The target is ATPase P, from bacteria.

Target sequence: MICIDIPGREELRIDRLALDFNGTIAADGVLAEGVAERIALLSDLVDVIVLTADTYGSASAACEGLPLRLLTFPSDSAGLSKEEIVRSLGGGVCCVGNGYNDIGMFDLAALRIAVLGEEGTCAALLGHADVLVPGPCEALDLLLRPSRLRATLRA

Starting binder sequence: QRRLSASEIVAEISEVRERVLRRNGKPEDAIRIVAVEETPEPLRIALFILDKNGEKVFEEAEFDIEEDFDEALSSLEEILDRLLKQ

Structure prediction before any mutation:
């Protein structure tokens, strides 16, 4: 669990990290450089869950050997599947995403991080996010370096 | 004897779901496949069975899919048929 004391709001308690795969931590089925190392560090602190439709068939290969849970959902129900997964996880969930179909799971999350992804970022998602970052490594670094998150969110 | 990918497993279960829903005259959201988790064994599948009010009546099933996937699919079909006919 990661606990983050932020002046002006209740303490954040993060038990789980839900990561959208395509467009967020990966582009064209390949993990962004530096993501695997950060997942390994975070897995000692939180449960790391990667969410994918696996439409390219490469998410399993890209995540092989990493200390994470890979959850594959039907591609025609992505938004509802992500929402139901986050609802079922329990505890404080940090969600990281870039797309329109991430809005539902963001609305259930304790912390909501939008990524400016290589494949684009849904503008409507930004109204549902707590923080916007330029890339996936920066998203994960908010949890590994909680002073950055505190500085960004404090009153 | 090729190992199925998670997306192939999801597709097969989706076909079972569609067949059961059609046979029982139920709407598409009566059963919703949430996800397949890739584990060494057993494979975990999260299923939600909705009643007439849209409430969950079944949440999760685990299947051993290594050598007996067709039998696992048949077992799933029987479970879903039984739940929907109540």
């Amino acid at each position: 669990m990661i606990c983050i004391d932020i002046p002006g709001r209740e303490e954040l308690r993060i038990d789980r990290l839900a990561l959208d795969f395509n467009g967020t931590i990966a582009a064209d089925g390949v993990l962004a450089e530096g993501v695997a190392e950060r997942i390994a560090l975070l897995s000692d602190l939180v449960d790391v869950i990667v969410l994918t439709a696996d439409t390219y068939g490469s998410a399993s290969a890209a995540c092989e050997g990493l200390p994470l849970r890979l959850l594959t959902f039907p591609s025609d129900s992505a938004g509802l599947s992500k929402e139901e997964i986050v609802r079922s996880l329990g505890g404080g969930v940090c969600c990281v995403g870039n797309g329109y179909n991430d809005i539902g799971m963001f609305d259930l999350a304790a912390l909501r991080i939008a990524v400016l992804g290589e494949e684009g970022t849904c503008a409507a998602l930004l109204g549902h996010a707590d923080v916007l970052v330029p890339g996936p490594c920066e998203a994960l670094d908010l949890l590994l370096r909680p002073s950055r998150l505190r500085a960004t969110l404090r009153a | 004897q090729r190992r199925l990918s998670a997306s192939e497993i999801v597709a097969e279960i989706s076909e079972v779901r569609e067949r059961v829903l059609r046979r029982n005259g139920k709407p598409e959201d009566a059963i919703r496949i949430v996800a397949v988790e890739e584990t060494p064994e057993p494979l975990r599948i999260a299923l939600f069975i909705l009643d007439k009010n849209g409430e969950k009546v079944f949440e999760e099933a685990e299947f051993d899919i290594e050598e007996d996937f067709d039998e696992a699919l048949s077992s799933l079909e029987e479970i879903l048929d039984r739940l929907l006919k109540q």

All structures and binding effects described here come from computation rather than measurement.

## Mutant 1: V10L+V34R+A35V

In the starting binder, V10 on the first helix rests against the target's P74. On the first strand, V34 makes a backbone hydrogen bond to the target's S81 and touches E84 and I85, while A35 also meets I85.

Given these changes, the binder is predicted to bind worse. The mutant cannot be placed reliably on the target, so its contacts are unknown. Larger side chains may crowd a close fit, but no single change can be blamed.

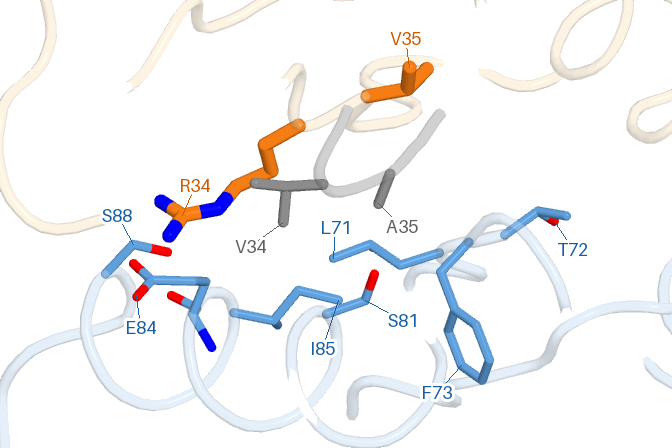
V34R and A35V, overlaid on the earlier pose near the target's S81, E84 and I85, with old side chains gray, new ones orange and target residues blue. Each close-up shows one of several predicted models, with close polar atoms joined by dashes; a bond that most other predictions lack is treated as absent in the text.

## Mutant 2: I33F+E37P+F48P

Binder I33 touches the target's P74, and E37 lies against the target's L71 and R69, forming a salt bridge with the latter. F48, on the binder's second strand, contacts the target's E84.

Predicted affinity is compromised, and no dependable binding arrangement emerges. Proline lacks a backbone NH and suits strands poorly, so the prolines may distort the sheet as well as removing the salt bridge.

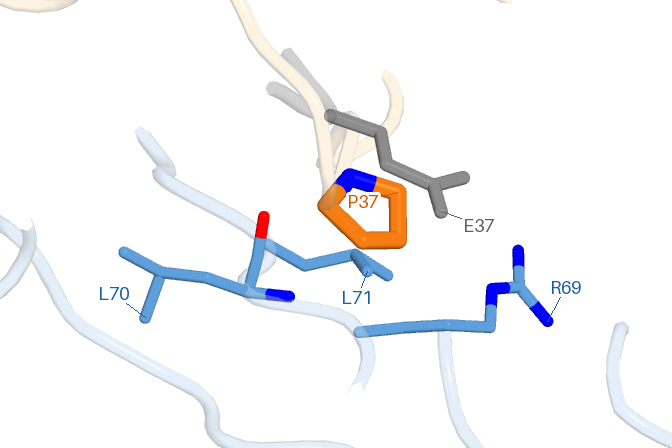
E37P, overlaid on the earlier pose beside the target's R69, L70 and L71.

## Mutant 3: R32Y

R32, on the binder's first strand, leans on L80 in a target helix.

For this mutant, predicted affinity falls relative to the starting design, and its position on the target becomes uncertain. A rigid ring may fit less easily beside that leucine than arginine's flexible chain does.

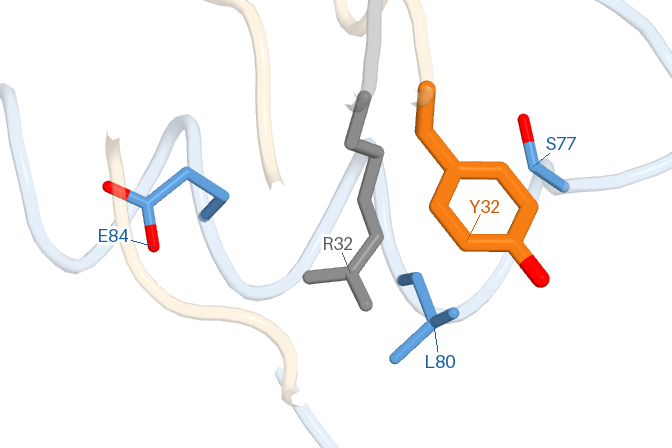
R32Y near the target's S77, L80 and E84.

## Mutant 4: A6R+S7I+V36I

On the binder's first helix, A6 sits against the target's T72, and S7 grazes A53, D54 and T72. Binder V36 pairs with the target's T72 through a backbone hydrogen bond.

Incorporating these changes is expected to reduce affinity. The modelled complex is too uncertain to show contacts. Each replacement is larger, suggesting limited room around the target's T72.

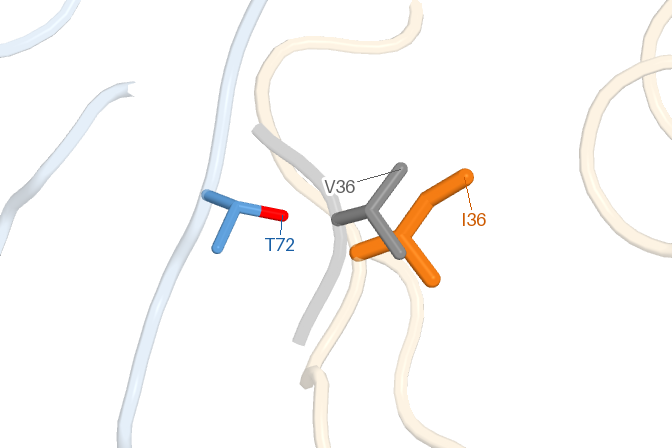
V36I beside the target's T72.

## Mutant 5: A6H+V10N+R32Y

Binder A6, V10 and R32 contact the target's T72, P74 and L80, respectively.

With these changes in place, the binder is predicted to bind worse, again without a trustworthy placement. R32Y is already unfavorable alone, so we learn little about the other changes. The starting design remains the best design so far.

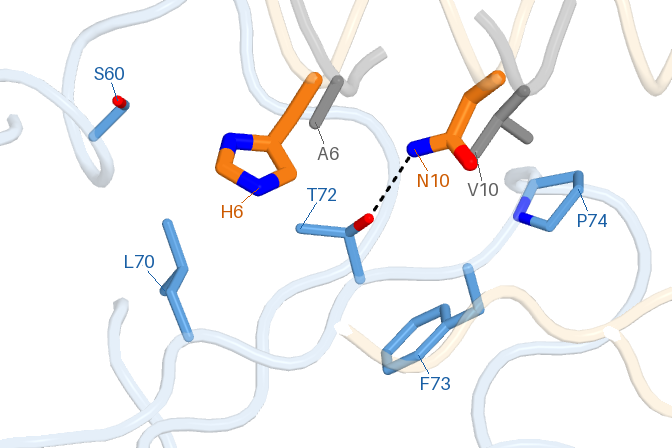
V10N and A6H near the target's T72, F73 and P74.

## Mutant 6: A35F+D51R+K56R

Binder A35 touches the target's I85, while D51 has no lasting contact. K56, on the binder's third strand, forms a salt bridge with the target's E84 but lies near the like-charged R87.

This combination is predicted to favor binding, and all three changes are carried forward. F35 reaches the target's L71 as well as I85, and binder F58 now meets the target's S88. R56 keeps the same charged neighbors, and R51 makes no stable contact. The ring at 35 plausibly covers nonpolar surface that alanine cannot reach, though its contribution is not isolated.

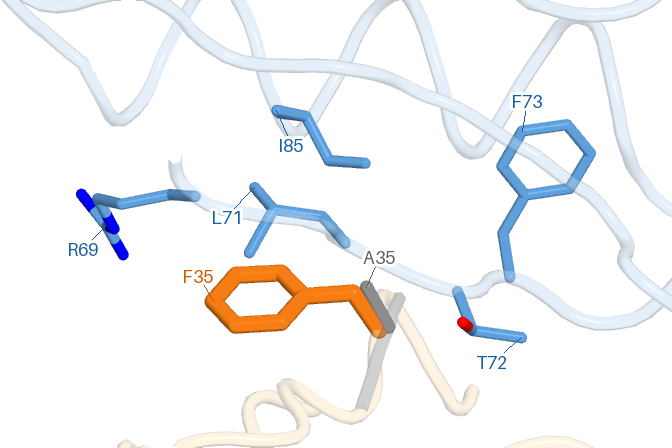
A35F near the target's L71, F73 and I85.

## Mutant 7: R56I

Binder R56 pairs with the target's E84, close to R87.

Given isoleucine here, the binder is expected to bind worse than mutant 6, the best design so far. I56 has no persistent target contact. The lost attraction to E84 apparently outweighs any relief of repulsion from R87.

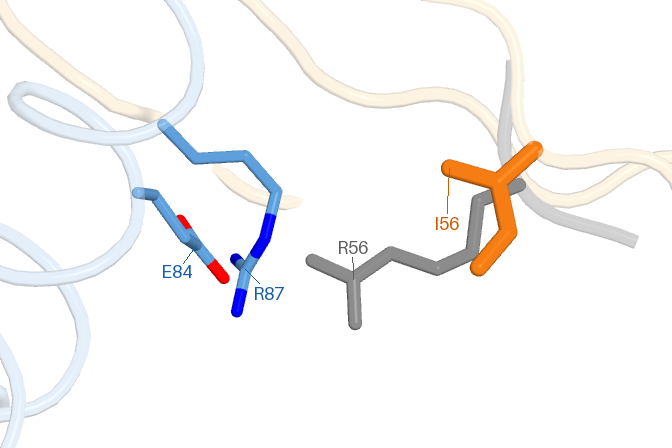
R56I near the target's E84 and R87.

## Mutant 8: E37Y+E38K+R56D

Binder E37 contacts the target's L71 and forms a salt bridge with R69, while R56 forms one with the target's E84. Binder E38, initially bonded to the target's S60 and L70, has no stable contact in the best design so far.

Predicted affinity is severely compromised, with no reliable model of the complex. The likely problem is charge: the partners of the target's R69 and E84 are gone, and aspartate at 56 could repel E84.

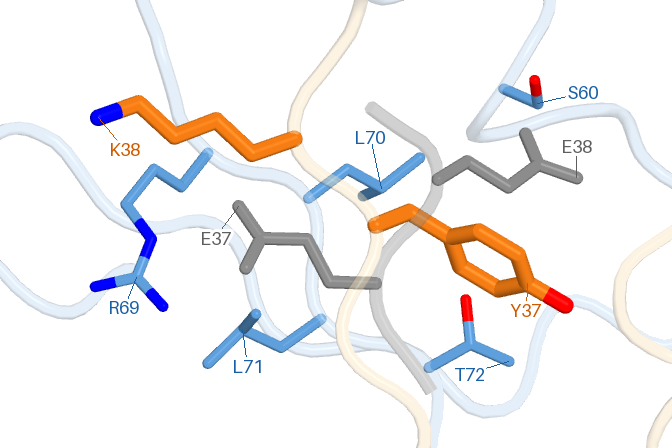
E37Y and E38K, overlaid on the earlier pose near the target's S60, R69 and L70.

## Mutant 9: F58Y

F58, on the binder's third strand, rests on the target's S88.

For this mutant, predicted affinity stays about level. Y58 keeps the contact, and its hydroxyl appears to add little. The change is not retained here.

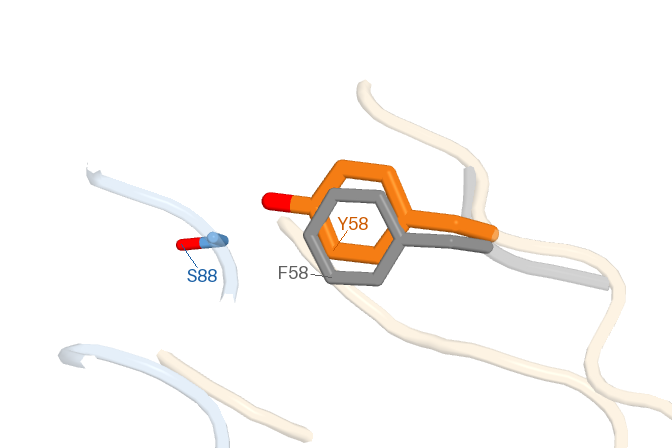
F58Y beside the target's S88.

## Mutant 10: R32N+F35A+E37N

Along the binder's first strand, R32 touches the target's L80, F35 covers L71 and I85, and E37 meets L71 and pairs with R69.

Incorporating these changes is expected to reduce affinity sharply. The mutant finds no convincing position on the target. Shorter, uncharged side chains probably sacrifice both packing and the salt bridge.

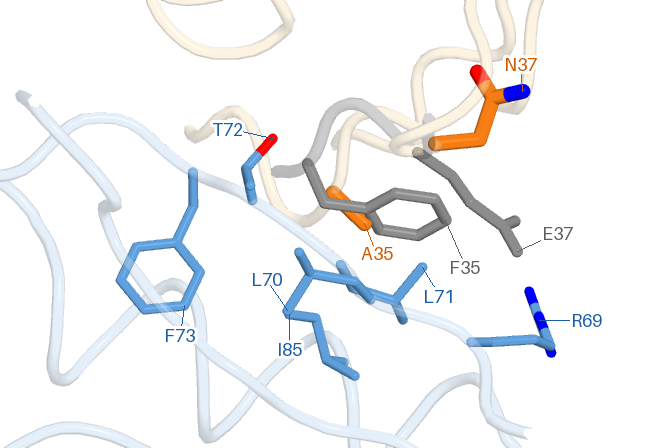
F35A and E37N near the target's R69, L71 and I85.

## Mutant 11: E38D+F48I+F58Y

Binder E38 has no lasting contact, F48 touches the target's E84, and F58 touches the target's S88.

With these changes in place, the binder is predicted to bind far better, making this the best design so far. I48 and Y58 keep the same partners, and D38 gains none, so the contacts do not explain the improvement. Since F58Y alone is about neutral, the benefit probably involves E38D, F48I or the combination. Isoleucine's preference for strands could help.

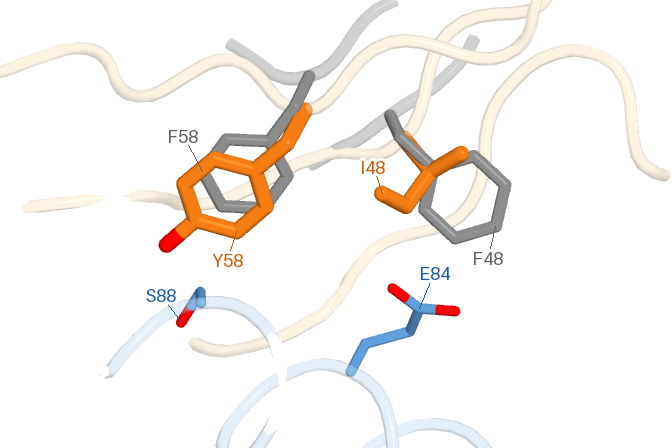
F58Y and F48I near the target's E84 and S88.

## Mutant 12: I33P

I33, on the binder's first strand, packs against the target's P74.

Proline at this position is predicted to disfavor binding strongly. P33 only brushes the target's P74, S77 and S81, and neighboring binder V34 loses its backbone hydrogen bond to S81. Proline probably both removes nonpolar packing and bends the strand out of position.

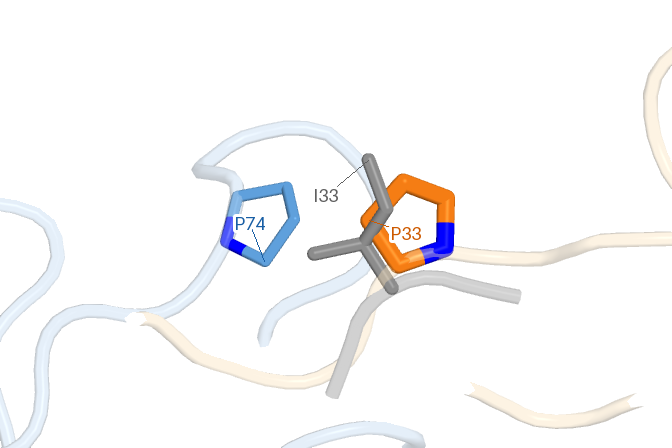
I33P beside the target's P74.

## Mutant 13: A11R

A11 lies on the binder's first helix, with no regular target contact.

Given arginine here, the binder is expected to bind much as before. R11 does not engage the target either, which suggests a tolerant position outside the interface. The change is not kept.

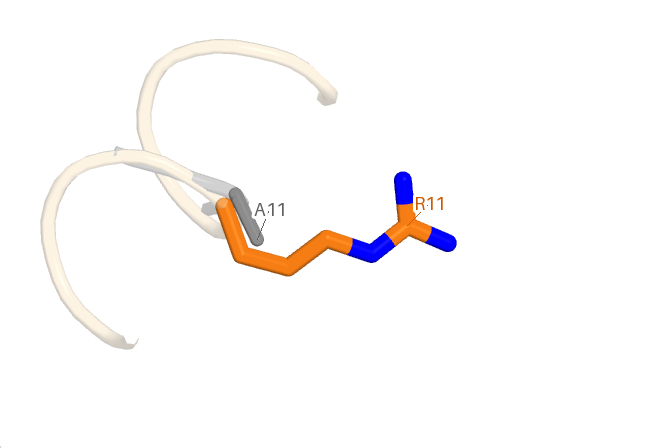
A11R, with no target residue close enough to be drawn.

## Mutant 14: I49A

I49, on the binder's second strand, makes no sustained contact with the target.

Predicted affinity is greatly compromised. A49 makes none either, and binder R56 regains its salt bridge to the target's E84, near R87. These contacts do not account for the loss. Isoleucine may instead support the binder's core, where alanine would leave a cavity.

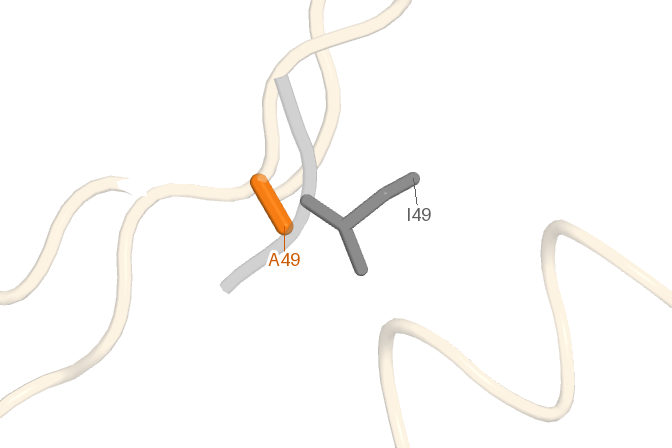
I49A, with no target residue near enough to show.

## Mutant 15: P42N

P42, also on the binder's second strand, has no stable target contact.

For this mutant, predicted affinity rises relative to the best design so far, and the change is kept. N42 stays clear of the target, but binder V10 gains a contact with the target's T72. Releasing proline's backbone constraint may let the binder settle slightly differently.

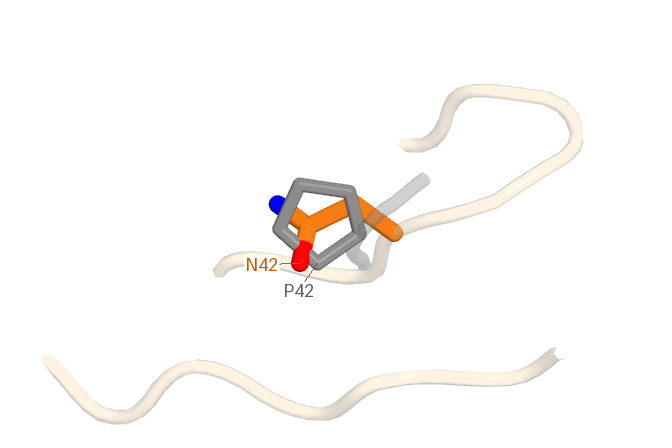
P42N, with no target residue within drawing range.

## Mutant 16: D68S

D68 sits in a binder loop and does not consistently touch the target.

Incorporating D68S is expected to boost affinity, and the change is kept. S68 has no lasting contact either, so the interface offers no explanation. An effect on loop shape or overall charge is possible.

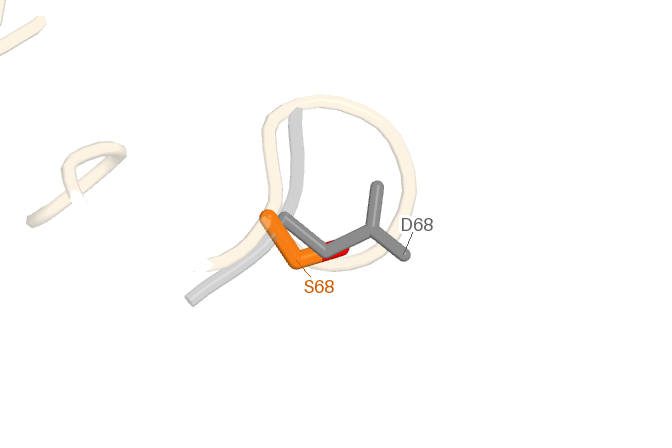
D68S, with no target residue close enough to appear.

## The resulting design

The best design overall is mutant 16, carrying A35F+E38D+P42N+F48I+D51R+K56R+F58Y+D68S. It is predicted to bind far better than the starting design, with a confidently modelled interface.

Final binder sequence: QRRLSASEIVAEISEVRERVLRRNGKPEDAIRIVFVEDTPENLRIALIILRKNGERVYEEAEFDIEESFDEALSSLEEILDRLLKQ

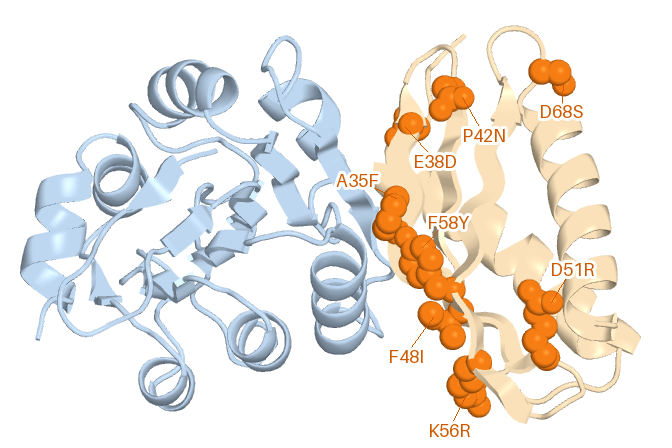
The final complex, with the target pale blue, the binder pale orange and side chains that differ from the start as orange spheres.

## What this target wants

The predictions favor a binder strand running along the target's R69–F73 strand, held by backbone hydrogen bonds from V36 to the target's T72 and from V34 to its S81. Along the binder strand, they favor nonpolar I33 against the target's P74, aromatic F35 over L71 and I85, and acidic E37 opposite R69.

At the start of the binder's first helix, the modelled interface uses small residues: S5 touches the target's G57, while A6 and S7 hydrogen bond to its D54. Nonpolar V10 covers the target's T72 and P74, and either aromatic ring tested at binder position 58 can rest on S88.

The predictions also prefer arginine to tyrosine at binder position 32 and to isoleucine at 56, although neither arginine has a stable contact in the final model. They argue against proline in the contacting strand and against shrinking binder I49. Less certainly, because those changes come in groups, they discourage crowding the target's T72 or removing the acid opposite its R69.